Client: The target is a zinc finger CGNR domain-containing protein from Actinoplanes: MAMPDLVALINEWGTMPRTLDPTKTGEDPSRTALADDFHPIFATNSTADRAHRITNLLTTTGVRPILTADETGTLTEQWTVADSTQAPRAAAALALRHHLSEHPGRIGVCADDQCADVYVDNSPAGRRRFCCLTCQNRARAAAFRRRARP
The starting minibinder is: MRLQLLLHDNGIIEVWDQDNDDEPLLTLTEPATRAEARALAKAIKRRLAVPVQFIVVDGDNPTVENGDLD

Predicted structure:
């Protein structure tokens, strides 16, 4: 699973993102449960809490590496779970683990008051605070009005 | 560098670096019309050769109006 796919899942199906965006319609309790396992990892500011939550997901899914051989004798490393219903959760936990090991701290939750979408921070300075430009501009407009009050 | 020019309800213009939300690069305190703000966005885009997004703010509702900035 790629990080953009995980972000899209969380933002479309997560309880918090959907509560703040009524244009997100439809119901899928399985996708919502999955999204809600991961949203707190993006939302926390604690590196230790992130590590704990990801470790718990890896542990509870039981995900393990295995080696398989093809007919030519080539070994391929694969990740496996005994319970196939856990495969999406395991794949997401592995992707997030890999991303954070390579790019520490490069995830977050939108700082706009009317949004709970998550994001991956690919910005050059690593200081992204908003899931999109619309939310950033809305927050700038609100902050300006607060500064302009007598 | 990518710039955003915001025209606020009271006519004040802010210019922001898209990638830096600590404070605006420039605040123009003389009230501007939409036409004046658009002309400024166009001039900045042309003179600095950088992308500029022109945004008109109505309350908390920013609207991108990049129409004829060429």
């Amino acid at each position: 699973m790629a990080m953009p796919d995980l972000v899209a899942l969380i933002n479309e199906w997560g309880t918090m993102p959907r509560t703040l965006d009524p244009t997100k319609t439809g119901e899928d309790p399985s996708r919502t449960a999955l999204a809600d396992d991961f949203h707190p990892i993006f939302a926390t500011n604690s590196t230790a809490d992130r590590a704990h939550r990801i470790t718990n997901l890896l542990t509870t899914t039981g995900v393990r590496p295995i080696l398989t051989a093809d007919e030519t004798g080539t070994l391929t490393e694969q990740w496996t779970v005994a319970d196939s219903t856990q495969a999406p959760r395991a794949a997401a936990a592995l992707a997030l683990r890999h991303h954070l090991s390579e790019h520490p701290g490069r995830i977050g939750v939108c700082a706009d008051d009317q949004c709970a979408d998550v994001y991956v921070d690919n910005s050059p300075a690593g200081r992204r605070r908003f899931c999109c430009l619309t939310c950033q501009n809305r927050a700038r407009a609100a902050a300006f009005r607060r500064r302009a009050r007598p | 560098m990518r710039l955003q020019l915001l025209l606020h309800d009271n006519g004040i213009i802010e210019v922001w670096d898209q990638d830096n939300d600590d404070e605006p690069l420039l605040t123009l305190t003389e009230p501007a019309t939409r036409a004046e703000a658009r002309a400024l966005a166009k001039a900045i885009k042309r003179r600095l050769a950088v992308p500029v997004q022109f945004i008109v703010v109505d309350g908390d509702n920013p609207t991108v109006e990049n129409g004829d900035l060429d």

Consultant: All structures and binding outcomes here are computed, not measured.

Client: In the binder, H8 rests against target F144, and P62 against target N137 and R138. Could H8→T with P62→H tighten the predicted hold?

Consultant: No, it loosens. The candidate has no reliable pose, so neither substitution can be singled out.

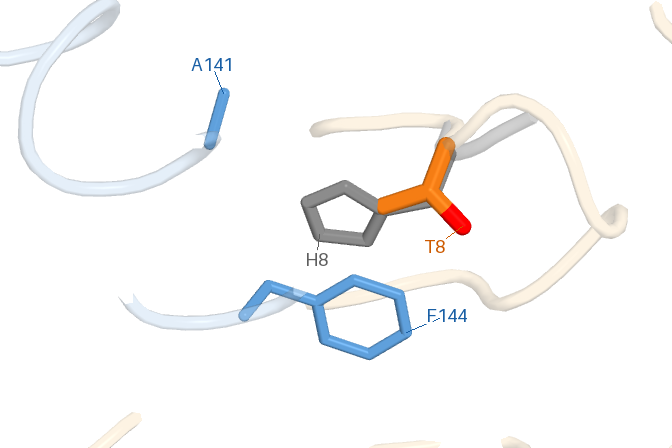
H8→T overlaid on the earlier pose near A141 and F144, with the old side chain gray, the new orange and target residues blue. Only one of the repeated predictions is pictured each time, with dashes for its possible hydrogen bonds; some don't hold up in repeat predictions, and the text doesn't count them.

Client: Binder E14 touches target F144 and pairs with R147, while D22 pairs with target R127. Is E14→D with D22→L a weaker or stronger predicted partner?

Consultant: Apparently neither, so the incumbent stays. The shorter D14 keeps its salt bridge but leaves F144, and L22 lies against R127. Contacts gained and lost elsewhere may balance out.

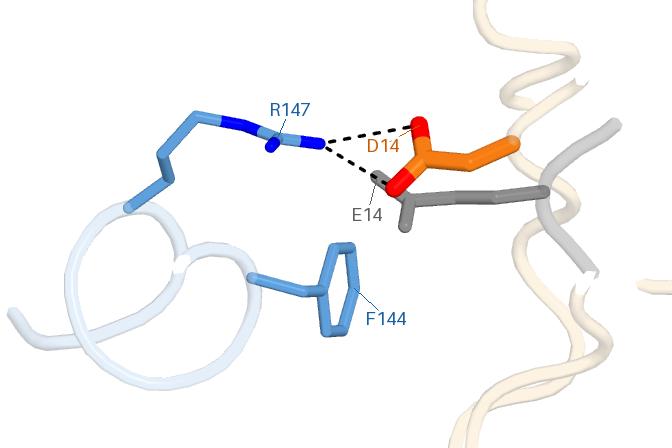
E14→D with target F144 and R147.

Client: Binder D21 forms a salt bridge with target R129, and G59's backbone hydrogen-bonds to target R145. Does D21→E with G59→Y hold more tightly in the model?

Consultant: Seemingly not; its grip loosens, and its placement is uncertain. The loop may need glycine's flexibility, or the longer acid may fit poorly.

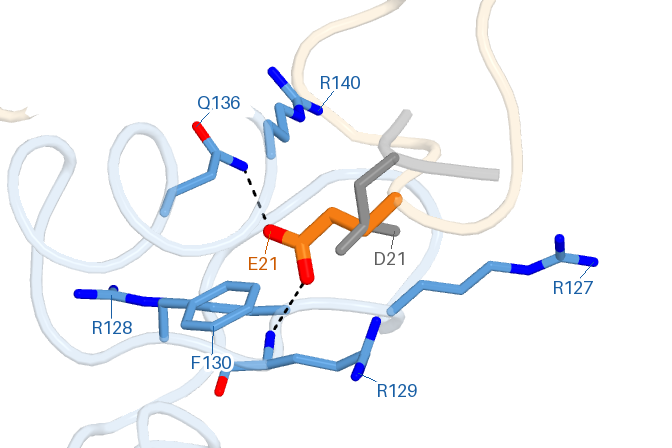
D21→E with target R127 through F130, Q136 and R140.

Client: Binder L6 grazes target N137 and R140, and D60 pairs with target R145. Could L6→Q with D60→F give a tighter predicted hold?

Consultant: No, a looser one, without a dependable pose. Removing the charge opposite R145 is a plausible cost, though L6→Q may contribute.

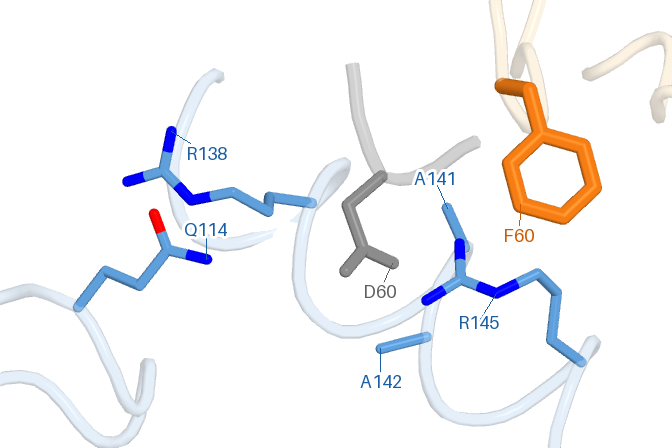
D60→F overlaid on the earlier pose near target R138, A141, A142 and R145.

Client: Binder W16 lies against target R140. How does W16→E, together with L6→A, compare as a predicted partner?

Consultant: About the same. E16 adds a salt bridge to R140, but A6 makes no steady contact, and binder Q4, I55 and V57 each lose an interaction. The charge pair may offset those losses.

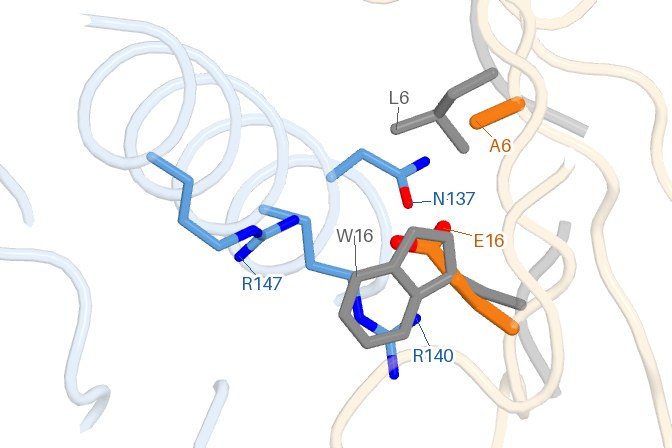
W16→E and L6→A with target N137, R140 and R147.

Client: Binder D17 hydrogen-bonds to target R140 through its backbone, and H8 meets F144. Does D17→E with H8→E grip more tightly in the model?

Consultant: Seemingly not; it loosens and finds no trustworthy pose. Both H8 replacements fare worse, hinting that F144 prefers a ring there, but neither comes alone.

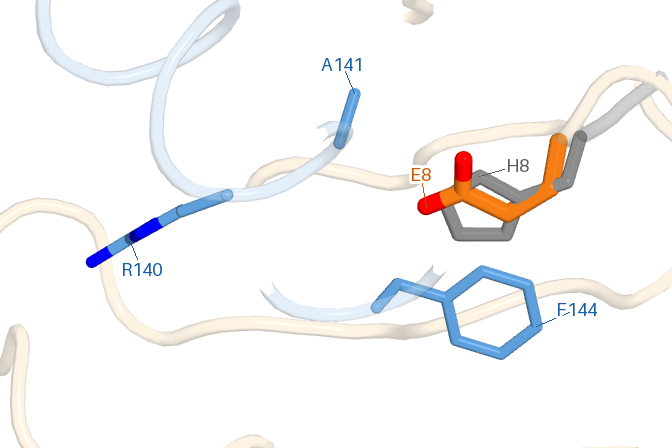
H8→E with target R140, A141 and F144.

Client: Binder Q18 touches target L133, and the backbones of Q18 and N20 bond to target Q136 and R140, respectively. Could Q18→T with N20→D tighten the predicted hold?

Consultant: Yes, and this becomes the incumbent. Both backbone bonds survive, T18 leaves L133, and D20 gains a salt bridge to target R127. Binder D21 trades its R129 salt bridge for a bond to that residue's backbone, and L6 settles against R140. Another acid probably suits this arginine-rich loop, though the substitutions share the credit.

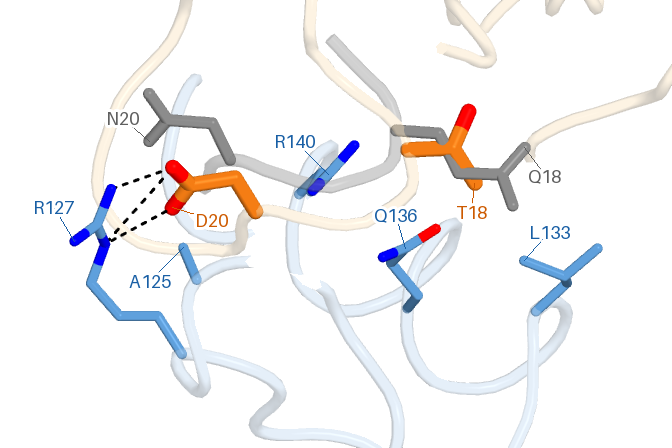
Q18→T and N20→D with target A125, R127, L133, Q136 and R140.

Client: Binder D21 now engages target R129, F130, Q136 and R140, while I55 touches target N137. Is D21→S with I55→L a weaker or stronger predicted partner?

Consultant: Weaker, it appears. L55 still meets N137, but S21 makes only a backbone bond to R140. Losing the aspartate's salt bridge and hydrogen bonds is the likely cost.

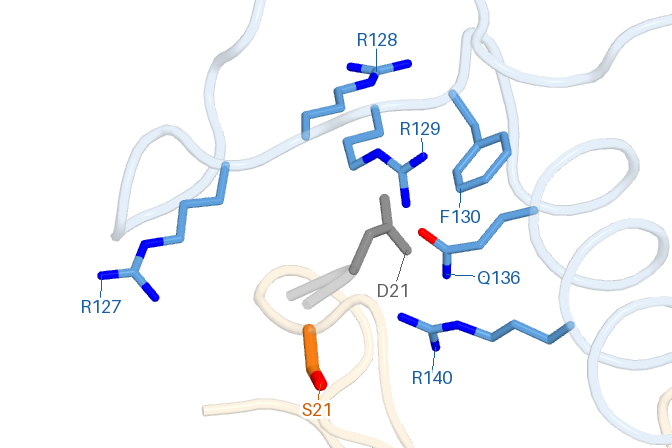
D21→S with target R127 through F130, Q136 and R140.

Client: Binder E65 has no steady target contact, and I55 sits against N137. Does I55→V with E65→M hold more tightly in the model?

Consultant: Seemingly yes, and both carry forward. V55 keeps N137, and M65 still makes no lasting contact. Binder D20 draws against R127, while Q4 loses a bond to target Q136. These shifts don't clearly explain the gain.

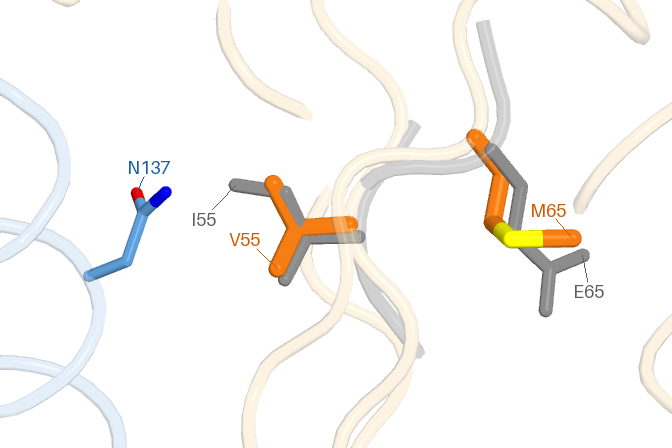
I55→V and E65→M with target N137.

Client: Binder N10 touches target F144, and D17's backbone bonds to R140. Could N10→Y with D17→Y give a tighter predicted hold?

Consultant: No, a far looser one, with no credible pose. Two bulky rings may distort the binder around its second strand, but that is conjecture.

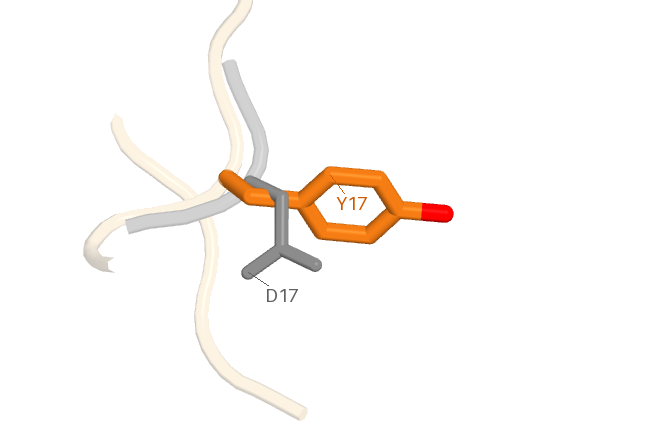
D17→Y, with no target residue close enough to draw.

Client: Binder L6 rests on target R140, and P62 on target N137. Is L6→V with P62→Y a weaker or stronger predicted partner?

Consultant: Much weaker, it appears. Y62 touches N137 and R138 and bonds to target T134's backbone, yet V6 loses steady contact. Shortening position 6 may hurt, although the earlier alanine candidate holds level, so losing proline's rigidity could also matter.

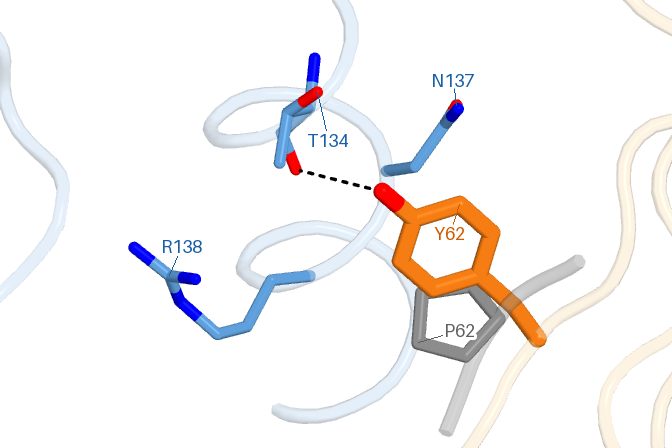
P62→Y with target T134, N137 and R138.

Client: Binder Q4 hydrogen-bonds to target N137 and R140, and V55 touches N137. Does Q4→N with V55→T grip more tightly in the model?

Consultant: Seemingly not; it loosens. N4 bonds only to N137, which T55 still touches. Possibly the lost R140 bond goes uncompensated, or a hydroxyl suits this otherwise nonpolar site poorly.

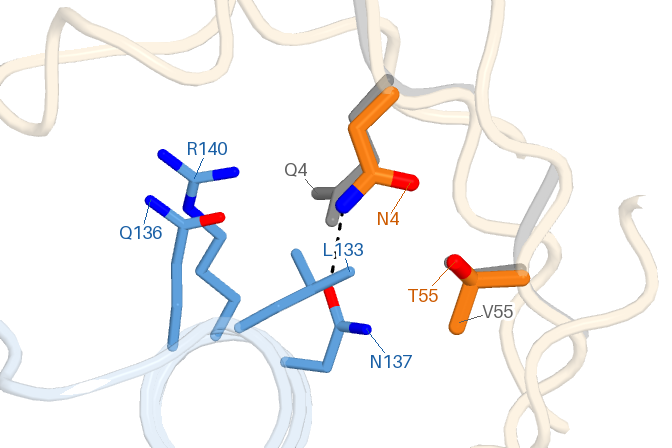
Q4→N and V55→T with target L133, Q136, N137 and R140.

Client: With Q4 bonding to N137 and R140, and L6 against R140, could Q4→S with L6→F tighten the predicted hold?

Consultant: Yes, giving a new incumbent. S4 only brushes R140, but F6 lies against both N137 and R140, and binder Q53 gains a hydrogen bond to N137. An aromatic face suits arginine's flat, charged end, and serine may make room for it. Neither is tested alone.

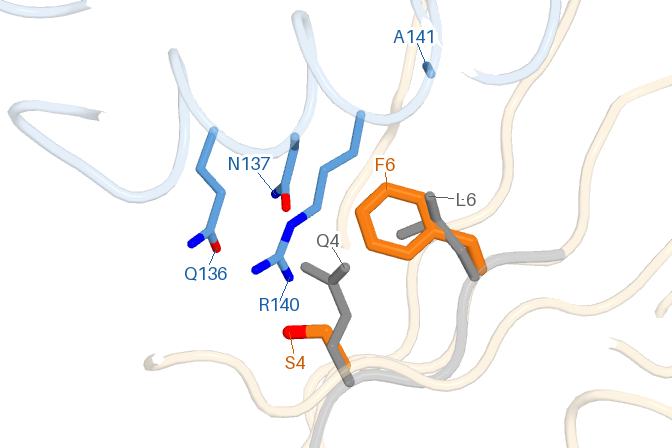
L6→F and Q4→S with target Q136, N137, R140 and A141.

Client: Binder D20 pairs with target R127 and bonds to R140 through its backbone; D60 pairs with target R145. Is D20→E with D60→N a weaker or stronger predicted partner?

Consultant: Far weaker, it appears. E20 swaps its contacts for target A125, and N60 hydrogen-bonds to R145 without the charge. Binder D21 also loses its bonds to R129 and Q136. Both the acid's length at 20 and the charge at 60 may matter.

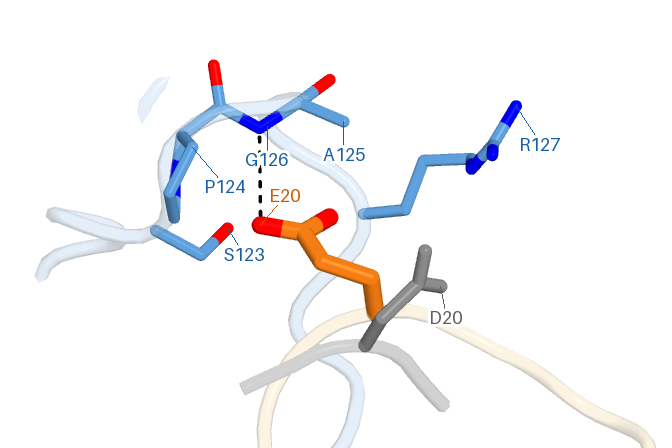
D20→E with target S123 through R127.

Client: Binder T18's backbone bonds to target Q136, and V64 skims target N137. Does T18→E with V64→Q hold more tightly in the model?

Consultant: Seemingly not; it loosens greatly. E18 keeps that bond and reaches target L133, while Q64 only grazes the helix. Binder D21 again loses its bonds to R129's backbone and Q136. New salt bridges appear, so the loop's exact fit may outweigh extra charge pairs.

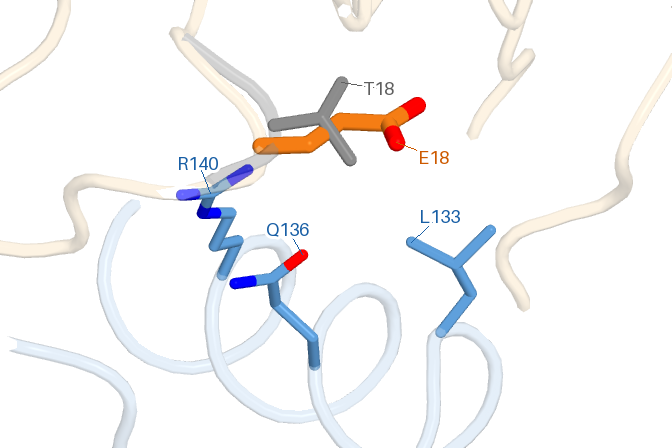
T18→E with target L133, Q136 and R140.

Client: Binder E14 meets target F144 and R147, and D17's backbone bonds to R140. Could E14→T with D17→K give a tighter predicted hold?

Consultant: No, a far looser one. T14 keeps F144 but loses R147, and K17 keeps the backbone bond. Binder D20 leaves R127, and D21 loses contacts with R129 and F130. Dropping two acids and adding lysine probably clashes with this positively charged surface.

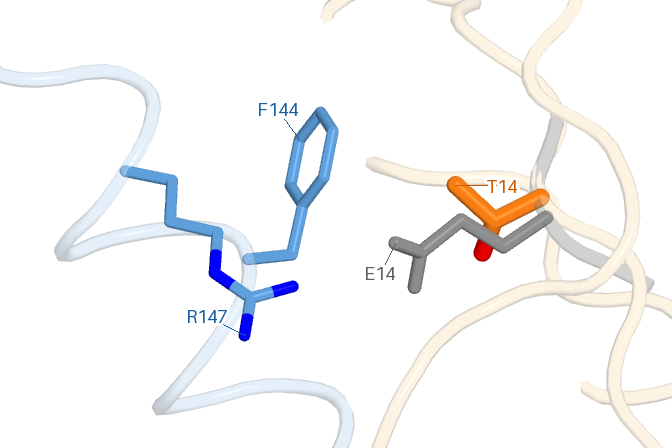
E14→T with target F144 and R147.

Client: Which design comes out best overall?

Consultant: The incumbent carrying Q4→S, L6→F, Q18→T, N20→D, I55→V and E65→M. It has a confidently modelled interface and is predicted to bind far better than the start: MRLSLFLHDNGIIEVWDTDDDDEPLLTLTEPATRAEARALAKAIKRRLAVPVQFVVVDGDNPTVMNGDLD

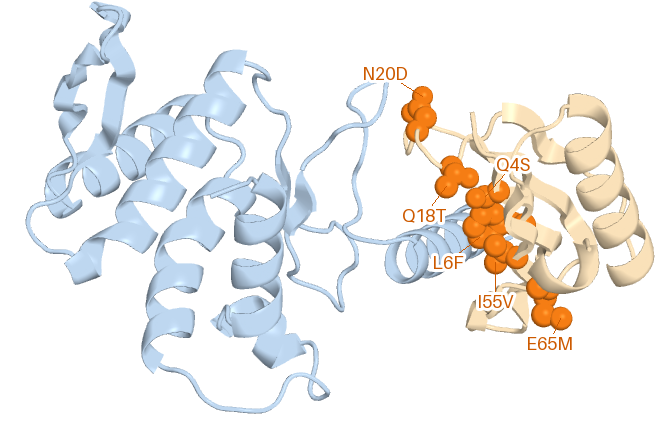
The final complex, with the target pale blue, the binder pale orange and substituted side chains as orange spheres.

Client: What does this target want from a binder?

Consultant: The predictions favor acids facing its arginines: short aspartates at binder positions 20 and 21 for R127 and R140, an acid at 14 for R147, and aspartate at 60 for R145. Along the target helix, they favor aromatic F6 against N137 and R140, with small S4 nearby, and compact, nonpolar V55, V57 and P62 against N137, R138 and A141. Binder H8, N10 and I12 cover target F144, while the backbone at 17, 18, 20 and 59 supplies hydrogen bonds.

They disfavor lengthening the loop residues at 18, 20 and 21, neutralizing D21 or D60, and replacing H8, D17 or P62. Every candidate pairs two substitutions, so each single-position preference remains an inference.